# Side-chain swaps in a nanobody directed at a DUF6150 family protein

The starting design was a 122-residue nanobody, modelled against strands and loops of a DUF6150 family protein from Flavobacteriaceae. Every structure and binding outcome described here was computed rather than measured.

Target sequence: MIQKLLLPTLLFFLIQSLCAQNVFNSTAEHNADFKVFVVDREYKADLLVFKVDRAYKAKDNVGLWYFTDAEYKADISLFFVDRDYKSDLKIFYVDREYKAGWRNENKKSELNIPTRE

Starting nanobody sequence: QVQLQESGGGLVQPGGSLRLSCSASGSVSEILYAGWYRQALGKQRELVANIIPDDITAYIDSVKGRFTISRDNAKNMVYLQMNSLKPEDTAVYFCNAQVRSADPSETKNNYWGQGTQVTVSS

Computed backbone of the complex, before any changes:
């Protein structure tokens, strides 16, 4: 009985520890996972992004992004576009962690950014 | 109204250096994205380097180690330092920026400069 409870709990912790959003600023549009456009107003954004300074802080799919210095280190590669209609995702940078989050739940579901396998 | 103006282009010999500047004038509160693009004769305009907040940069492979993009938000300036220039770097260089306007009625947030010619030839 005790062993059954411990096994599901351990798997749950392992899944949570691998839910990170390390991102790479790519120059290769064809190979990027998402094309992004930076908007100038919060209400225009699909996702409010707070840039974290450590990879372990980039938890969950809630807009806490850690930018890596190499593509192989990232979970997601992004290509920044010059027009909103070219983008898959419109982002707005916020200055506090608690302000980060999805504004467009349809876009969140559509992109279905994997957190781990 | 926001306007971008490039400067610093010119004629230089192979191995030389140029520093391009992009000035954002008008009601500019913040530059949220900036990129240098280039268009060689008969080719499409292509990204060279970009910079986003916290000075996170990216470069195409052909310019890595030779070019450096930077910005000065206080002056609303974006720069491209180009070292070890090669003939294949010859192009018109364009500045692109996504800005937050200080004018709350302004709905346009992406701007292009007119371009500056860079020619690398012996």
């Amino acid at each position: 009985m005790i062993q059954k409870l411990l096994l599901p709990t351990l798997l749950f912790f392992l899944i949570q520890s691998l839910c990170a959003q390390n991102v790479f600023n790519s120059t290769a549009e064809h190979n990027a996972d998402f094309k992004v456009f930076v908007v100038d107003r919060e209400y225009k954004a699909d996702l409010l992004v707070f840039k974290v300074d450590r990879a372990y802080k980039a938890k969950d799919n809630v807009g806490l992004w850690y930018f890596t210095d190499a593509e192989y280190k990232a979970d997601i590669s992004l290509f920044f576009v010059d027009r909103d209609y070219k983008s898959d995702l419109k982002i707005f940078y916020v200055d506090r962690e608690y302000k980060a989050g999805w504004r467009n739940e349809n876009k969140k579901s559509e992109l279905n950014i994997p957190t781990r396998e | 109204q926001v306007q971008l103006q490039e400067s610093g282009g010119g004629l230089v010999q192979p191995g030389g250096s140029l520093r391009l500047s992009c000035s954002a004038s008008g009601s500019v509160s913040e530059i949220l994205y900036a990129g240098w693009y280039r268009q060689a004769l008969g080719k499409q305009r292509e990204l060279v380097a970009n910079i986003i907040p916290d000075d996170i940069t990216a470069y195409i492979d052909s310019v890595k180690g030779r070019f450096t993009i930077s910005r000065d938000n206080a002056k609303n300036m974006v720069y491209l330092q180009m070292n070890s220039l090669k003939p294949e770097d010859t192009a018109v260089y364009f500045c692109n920026a996504q800005v937050r306007s200080a004018d709350p009625s302004e709905t346009k947030n992406n701007y292009w400069g007119q371009g500056t010619q860079v020619t690398v030839s012996s």

Residues are numbered sequentially along each chain, not by an antibody convention. In the binder's CDR2 loop, Ile52, Pro53 and Ile56 covered an aromatic patch formed by target Phe67, Phe80 and Tyr93, while binder Asn50 hydrogen-bonded to target Asn25 and binder Asp54 paired with target Lys51. CDR1 placed Leu32 against target Val38 and Asp40, and its Tyr33 against target Phe80. In CDR3, Gln98 and Asn110 bonded to the target's backbone. Framework residues Leu47 and Ile60 rested on target Thr27, and framework Trp112 on target Asp82.

Each step applied a set of swaps to the incumbent, the best design so far.

## Step 1

Swapping Asn50 to Gln, Gln98 to Met and Val99 to Lys was computed to be strongly negative for binding, and the starting design remained the incumbent. The variant could not be placed reliably on the target. Gln98 had hydrogen-bonded to the backbone of target Val38 and Val81, and methionine, though similar in size, lacks the amide for this. That loss may have contributed, as may the lengthening of Asn50.

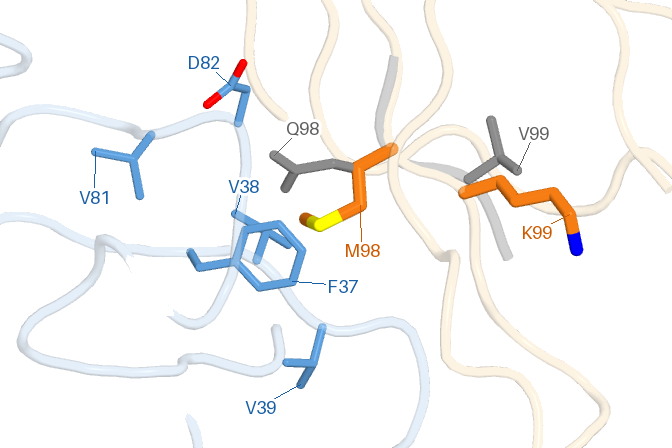
Gln98 to Met and Val99 to Lys, overlaid on the earlier pose, with old side chains gray, new ones orange and target residues, including Phe37, Val38 and Val81, blue. Only one of the repeated predictions is pictured each time, with dashes for its possible hydrogen bonds; the description keeps to bonds found in a majority of the models.

## Step 2

The verdict on Asn50 to Asp with Thr57 to Val was greatly reduced predicted binding. No dependable complex emerged. Asn50 had hydrogen-bonded to target Asn25, which binder Thr57 only grazed. Aspartate keeps the shape of asparagine but adds a charge and gives up the amide donor, possibly spoiling that pairing.

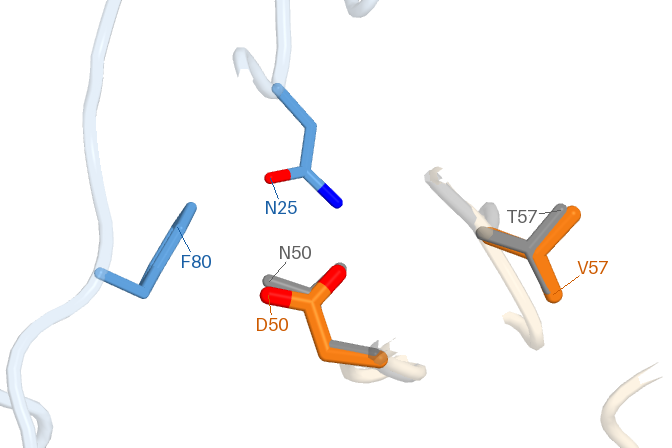
Asn50 to Asp and Thr57 to Val, overlaid on the earlier pose near target Asn25 and Phe80.

## Step 3

Predicted affinity after Tyr59 to Phe, Val99 to Thr and Arg100 to Pro was severely compromised. None of the original residues had made a substantial favorable contact, and the variant's placement was uncertain, so the contacts did not explain the result. Proline restricts the backbone and may have distorted CDR3.

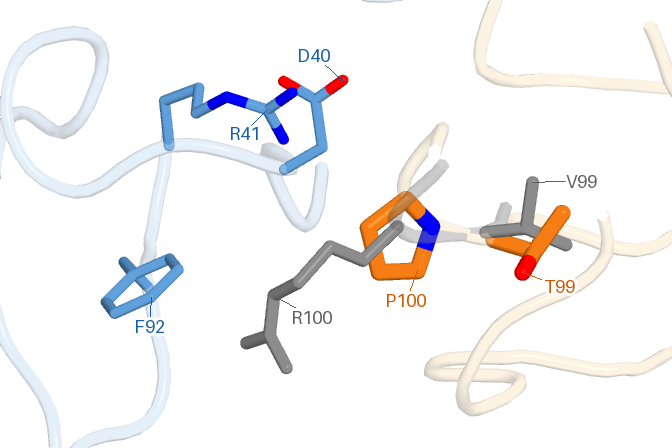
Arg100 to Pro and Val99 to Thr, with target Asp40, Arg41 and Phe92.

## Step 4

In the variant carrying Ile52 to Val and Asp54 to Lys, modelled recognition of the target was far poorer than in the incumbent. The shorter Val52 still met target Phe80 but no longer reached target Phe67. Lys54 lay against target Lys51, putting a like charge where a salt bridge had been. Either change could have outweighed a new backbone hydrogen bond from binder Tyr59 to target Thr27.

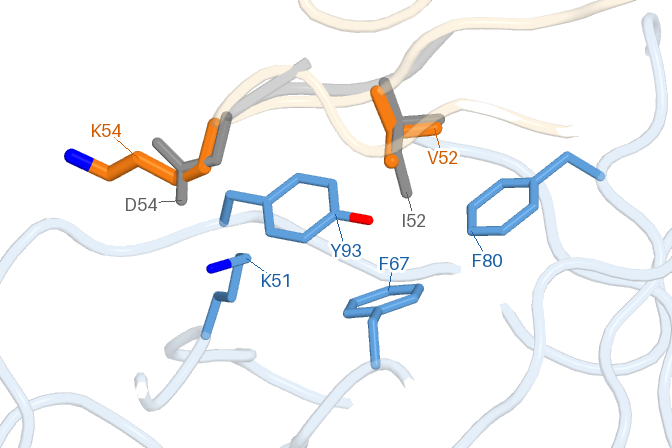
Ile52 to Val and Asp54 to Lys, with target Lys51, Phe67 and Phe80.

## Step 5

Arg100 to Gln with Pro104 to Arg was computed to be positive for binding, and this variant became the incumbent. Arg100 had sat near the like charge of target Arg41, whereas the neutral Gln100 lay against target Asp40 and hydrogen-bonded to its backbone. Binder position 104 only skimmed target Arg41, before and after. The new hold on target Asp40 was a plausible source of the gain, although neither swap was tested alone.

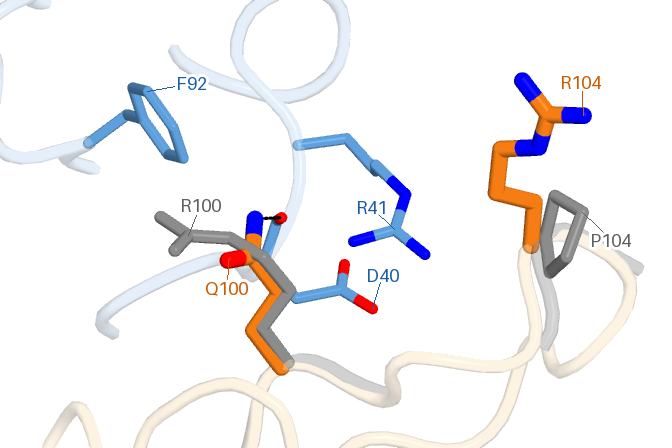
Arg100 to Gln and Pro104 to Arg, with target Asp40, Arg41 and Phe92.

## Step 6

For Ile52 to Met, Pro53 to Asp and Val99 to Asn, the computed verdict was much weaker binding. Ile52 and Pro53 had lain on the target's aromatic patch, and the variant found no convincing position. A charged aspartate and a more flexible methionine may have suited that nonpolar surface poorly.

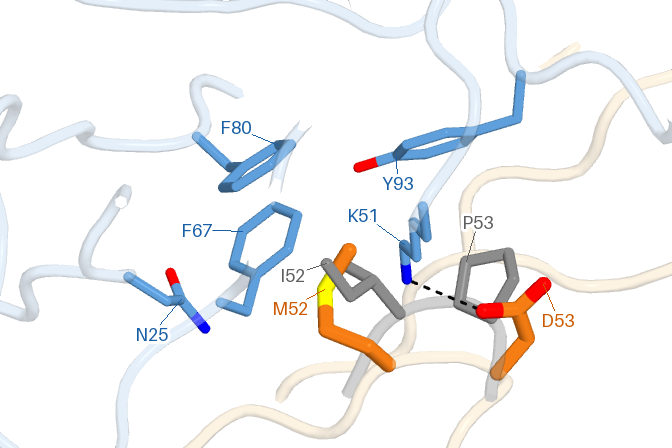
Ile52 to Met and Pro53 to Asp, with target Phe67, Phe80 and Tyr93.

## Step 7

Expected affinity fell sharply with Asp54 to Ser, Ile56 to Val and Thr57 to Gln. Ser54 still touched target Lys51 but could not form the salt bridge. Val56 kept the same partners as isoleucine, and position 57 stayed peripheral. Farther away, binder Trp112 lost its packing and hydrogen bond with target Asp82, so the cost may have extended beyond the missing charge pair.

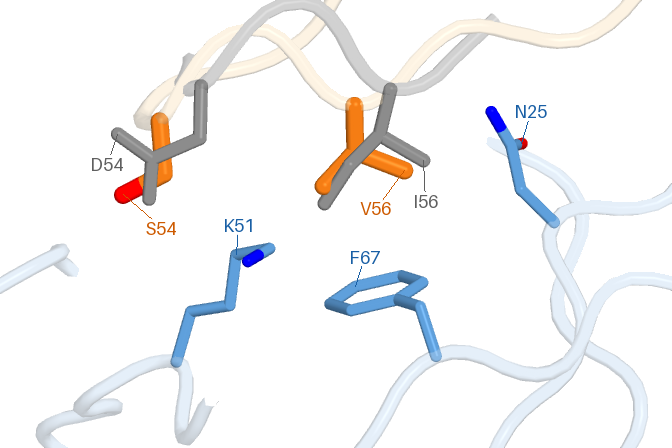
Ile56 to Val and Asp54 to Ser, with target Asn25, Lys51 and Phe67.

## Step 8

With Ile52 to Leu, Ser101 to Asp and Asn110 to Val, predicted recognition was far below the incumbent's. The complex was too uncertain to interpret. Leucine branches differently from isoleucine and may have fitted target Phe67 and Phe80 less well, while valine removed the polar side chain of binder Asn110, a residue that had bonded to the backbone of target Asp82.

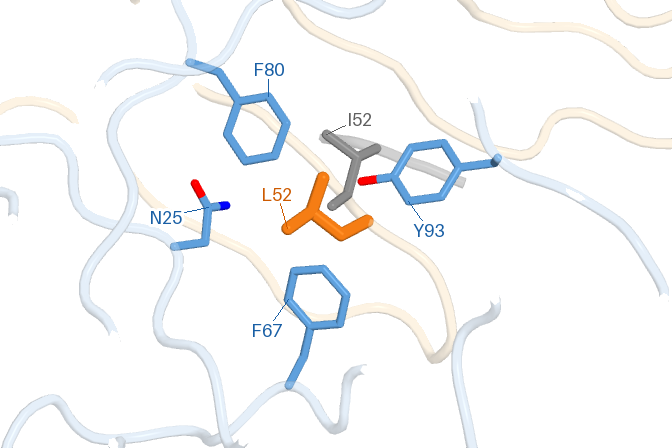
Ile52 to Leu, with target Phe67, Phe80 and Tyr93.

## Step 9

Against the incumbent, Asp54 to Gly with Asn109 to Arg was computed to be highly unfavorable for binding. Gly54 gave up the salt bridge to target Lys51. Asn109 had nestled against target Phe37 and Asp40 and bonded to the backbone of target Val38, but the longer arginine scarcely met that stretch. Binder Leu32 and Gln98 also lost contacts with target Val38, and binder Ile56 with target Lys51, suggesting a general loosening.

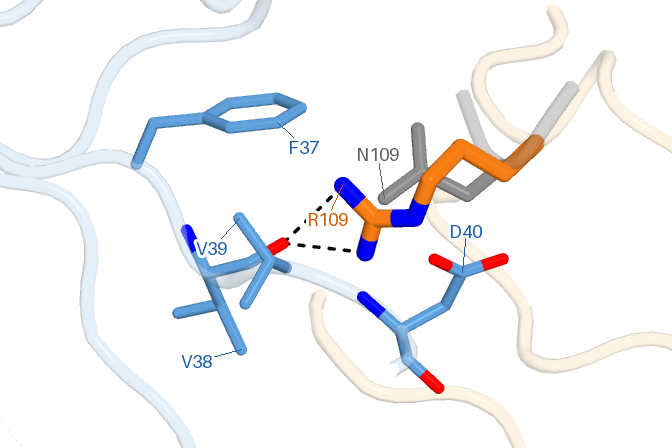
Asn109 to Arg, with target Phe37, Val38, Val39 and Asp40.

## Step 10

The verdict on Tyr33 to Gly with Asp54 to Gly was a large reduction in predicted binding. No reliable arrangement was found. The swaps deleted both the ring that had rested on target Phe80 and the carboxylate paired with target Lys51, and the glycines may also have made the loops more mobile.

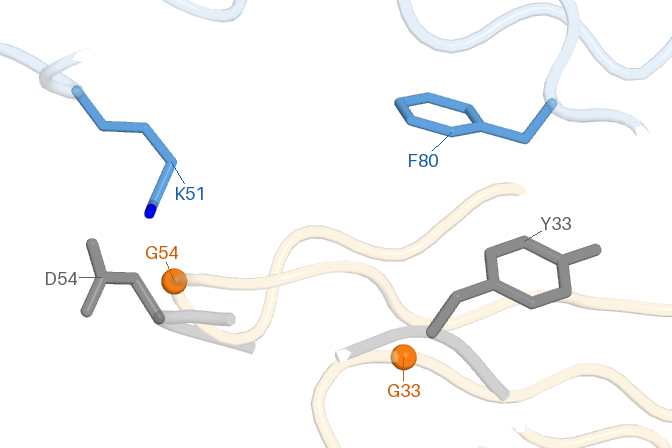
Tyr33 to Gly and Asp54 to Gly, overlaid on the earlier pose near target Lys51 and Phe80.

## Step 11

Modelled affinity for Leu32 to Val, Asn50 to Leu and Asn110 to Pro was badly compromised. The variant had no well-defined placement. Asn50 and Asn110 had hydrogen-bonded to target Asn25 and Asp82 respectively, roles for which nonpolar residues were probably ill suited. Val32 also offered less reach toward target Val38 and Asp40.

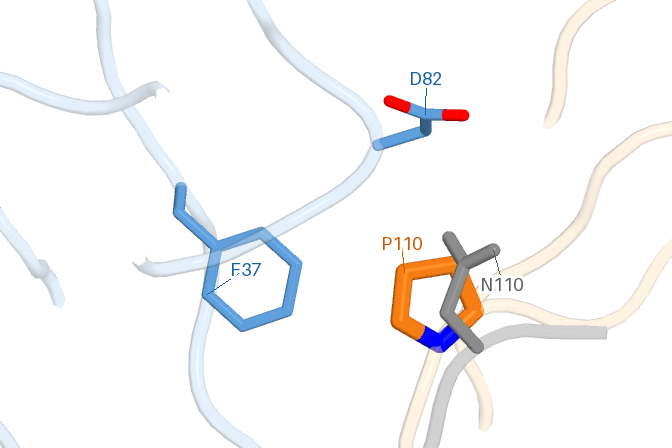
Asn110 to Pro, overlaid on the earlier pose near target Phe37 and Asp82.

## Step 12

In the Asp103 to Trp and Asn110 to Lys variant, recognition was predicted to be much poorer than in the incumbent. Its position on the target was unresolved. Lysine might seem a natural partner for target Asp82, but binder Asn110 had bonded to that residue's backbone, and the next target residue, Arg83, is positive. The bulky Trp103 also replaced an acid at the fringe of target Arg41, so either swap could have been responsible.

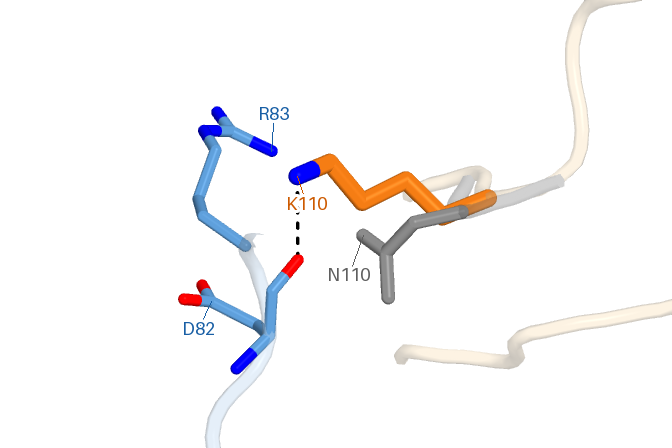
Asn110 to Lys, with target Asp82 and Arg83.

## Step 13

The computed effect of Ile52 to Ala, Asp103 to Glu and Asn109 to Thr on binding was strongly negative. No trustworthy pose resulted. Alanine was probably too small to span target Phe67 and Phe80, and the branched threonine may not have reproduced the fit of binder Asn109 along target Phe37, Val38 and Asp40.

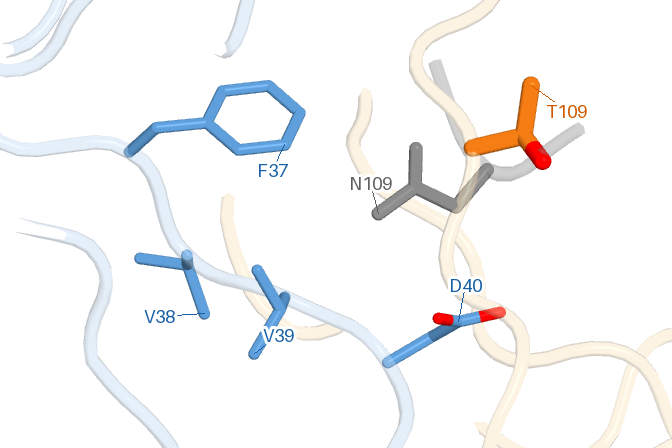
Asn109 to Thr, overlaid on the earlier pose near target Phe37, Val38 and Asp40.

## Step 14

The verdict on Pro53 to Phe, Gln100 to Arg and Ser101 to Val was improved predicted binding, and the variant became the incumbent. Proline had touched only target Tyr93, whereas the larger phenyl ring also reached target Lys51 and Phe67. Binder Leu32 gained packing and a backbone hydrogen bond with target Tyr93, and the salt bridge to target Lys51 passed from binder Asp54 to its neighbor Asp55.

The restored Arg100 kept glutamine's contacts with target Asp40, despite again lying near target Arg41. Val101 retained the hydrogen bond to that arginine, which ran through the binder's backbone and needed no serine hydroxyl. Fuller coverage of the aromatic patch was therefore the likeliest explanation, though no variant isolated Phe53.

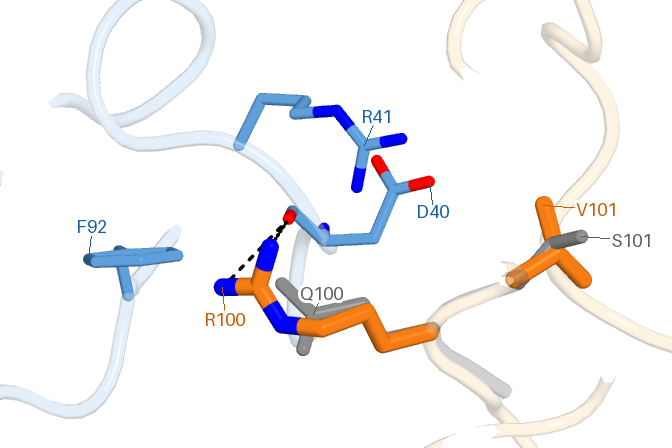
Gln100 to Arg and Ser101 to Val, with target Asp40, Arg41 and Phe92.

## Step 15

Predicted affinity after Leu32 to Ile and Asp55 to Trp was heavily compromised. Ile32 stayed on target Val38 and Asp40 but lost its hold on target Tyr93. Trp55 lay against target Lys51 and Phe67 at the expense of the salt bridge. Binder Ile52 also parted from target Phe67, and binder Asn109 lost contacts with target Phe37 and Val38. The added aromatic surface apparently could not repay these losses.

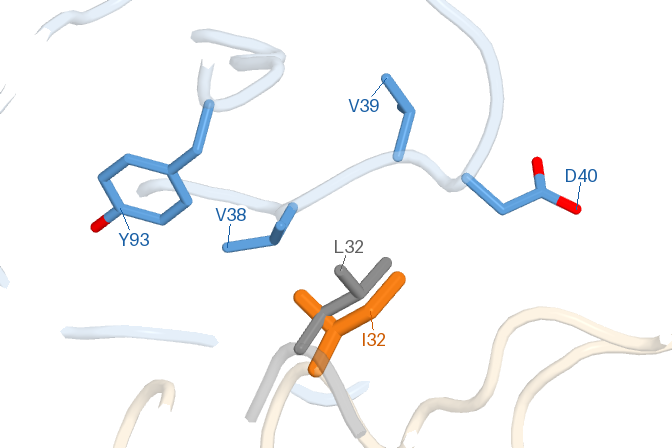
Leu32 to Ile, with target Val38, Asp40 and Tyr93.

## Step 16

With Ile52 to Tyr, Phe53 to Leu and Asn109 to Leu, modelled recognition was far weaker than in the incumbent. The variant could not be positioned with confidence. Tyr52 may have crowded target Phe67 and Phe80, while Leu53 gave up the ring on the same patch. Leu109 had no amide to offer the backbone of target Val38.

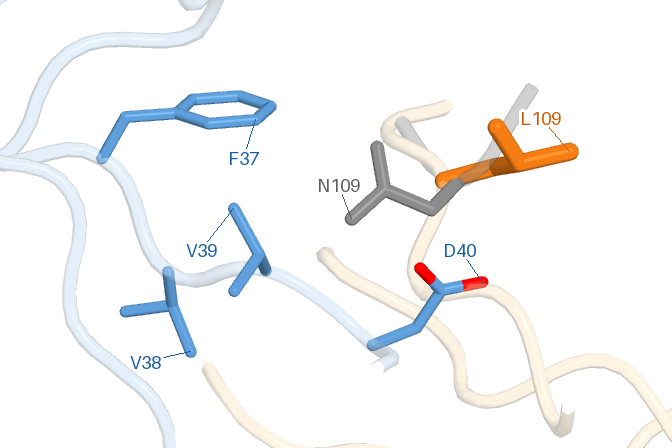
Asn109 to Leu, overlaid on the earlier pose near target Phe37, Val38 and Asp40.

## Step 17

Asn50 to Thr, Ile56 to Thr and Gln98 to Phe were together computed to be very detrimental to binding. No credible complex was obtained. Phenylalanine could in principle pack against target Phe37, but its ring could not replace glutamine's hydrogen bonds to the target backbone. Thr56 also presented less nonpolar surface for target Phe67, and Thr50 may have fallen short of target Asn25.

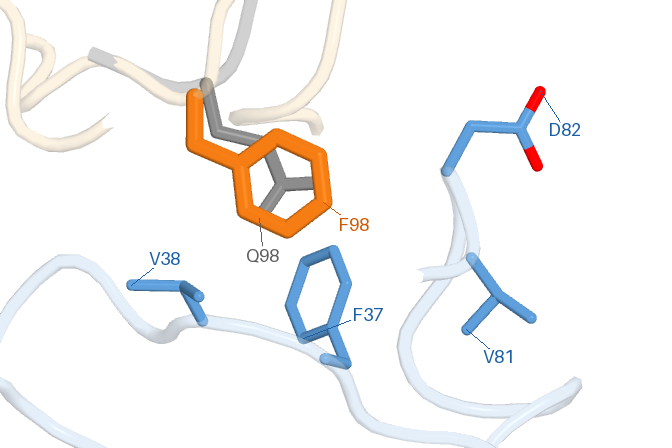
Gln98 to Phe, with target Phe37, Val38, Val81 and Asp82.

## Step 18

For Ile56 to Asn, Ala58 to Tyr and Gln98 to Trp, the predicted verdict was greatly reduced binding. The pose was again uncertain. Large rings replaced both the methyl group beside target Asn25 and the amide bridging target Val38 and Val81, while a polar group replaced the isoleucine on target Phe67. Crowding and mismatched polarity were both possible causes.

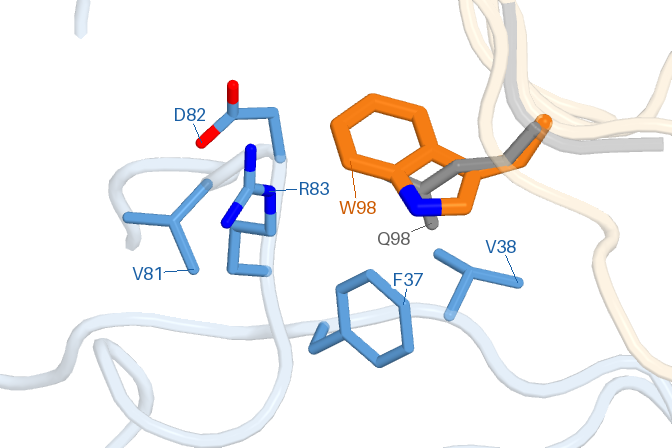
Gln98 to Trp, overlaid on the earlier pose near target Phe37, Val38 and Val81.

## The final design and the target's preferences

The best design was the incumbent from step 14, which had a confidently modelled interface and was predicted to bind far better than the start. It carried Pro104 to Arg from step 5, together with Pro53 to Phe and Ser101 to Val. Position 100 had returned to its original arginine.

Final nanobody sequence: QVQLQESGGGLVQPGGSLRLSCSASGSVSEILYAGWYRQALGKQRELVANIIFDDITAYIDSVKGRFTISRDNAKNMVYLQMNSLKPEDTAVYFCNAQVRVADRSETKNNYWGQGTQVTVSS

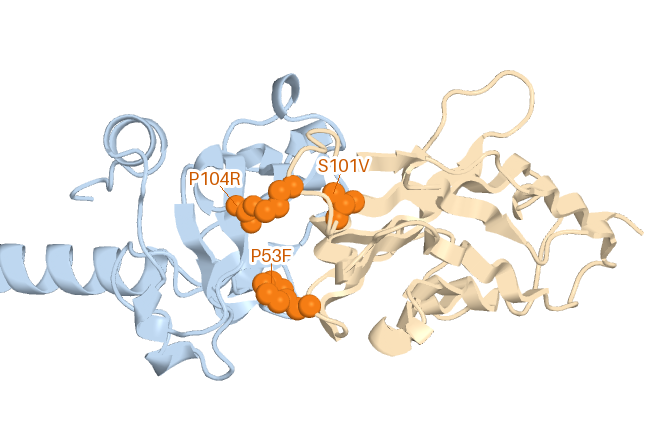
The final complex, with the target pale blue, the binder pale orange and the side chains that differ from the start as orange spheres.

Because swaps always came in groups, preferences at single positions remained inferences. The predictions favored nonpolar cover for target Phe67, Phe80 and Tyr93, supplied by binder Leu32, Tyr33, Ile52, Ile56 and an aromatic ring at position 53. Beside this patch they favored an acid, at binder position 54 or 55, paired with target Lys51.

Elsewhere they favored neutral amides: binder Asn50 facing target Asn25, binder Gln98 and Asn109 bonding to the target's strand backbone, and binder Asn110 against target Asp82. Binder position 100 engaged target Asp40 as either glutamine or arginine, and binder position 101 worked through its backbone as either serine or valine. Framework Leu47, Ile60 and Trp112 completed the interface but were never varied.

The predictions disfavored designs that resized or reshaped binder Ile52, exchanged the interface amides for other side chains, or left target Lys51 without an acidic partner. Added bulk accompanied a predicted gain where it extended existing packing and left the surrounding polar network largely in place.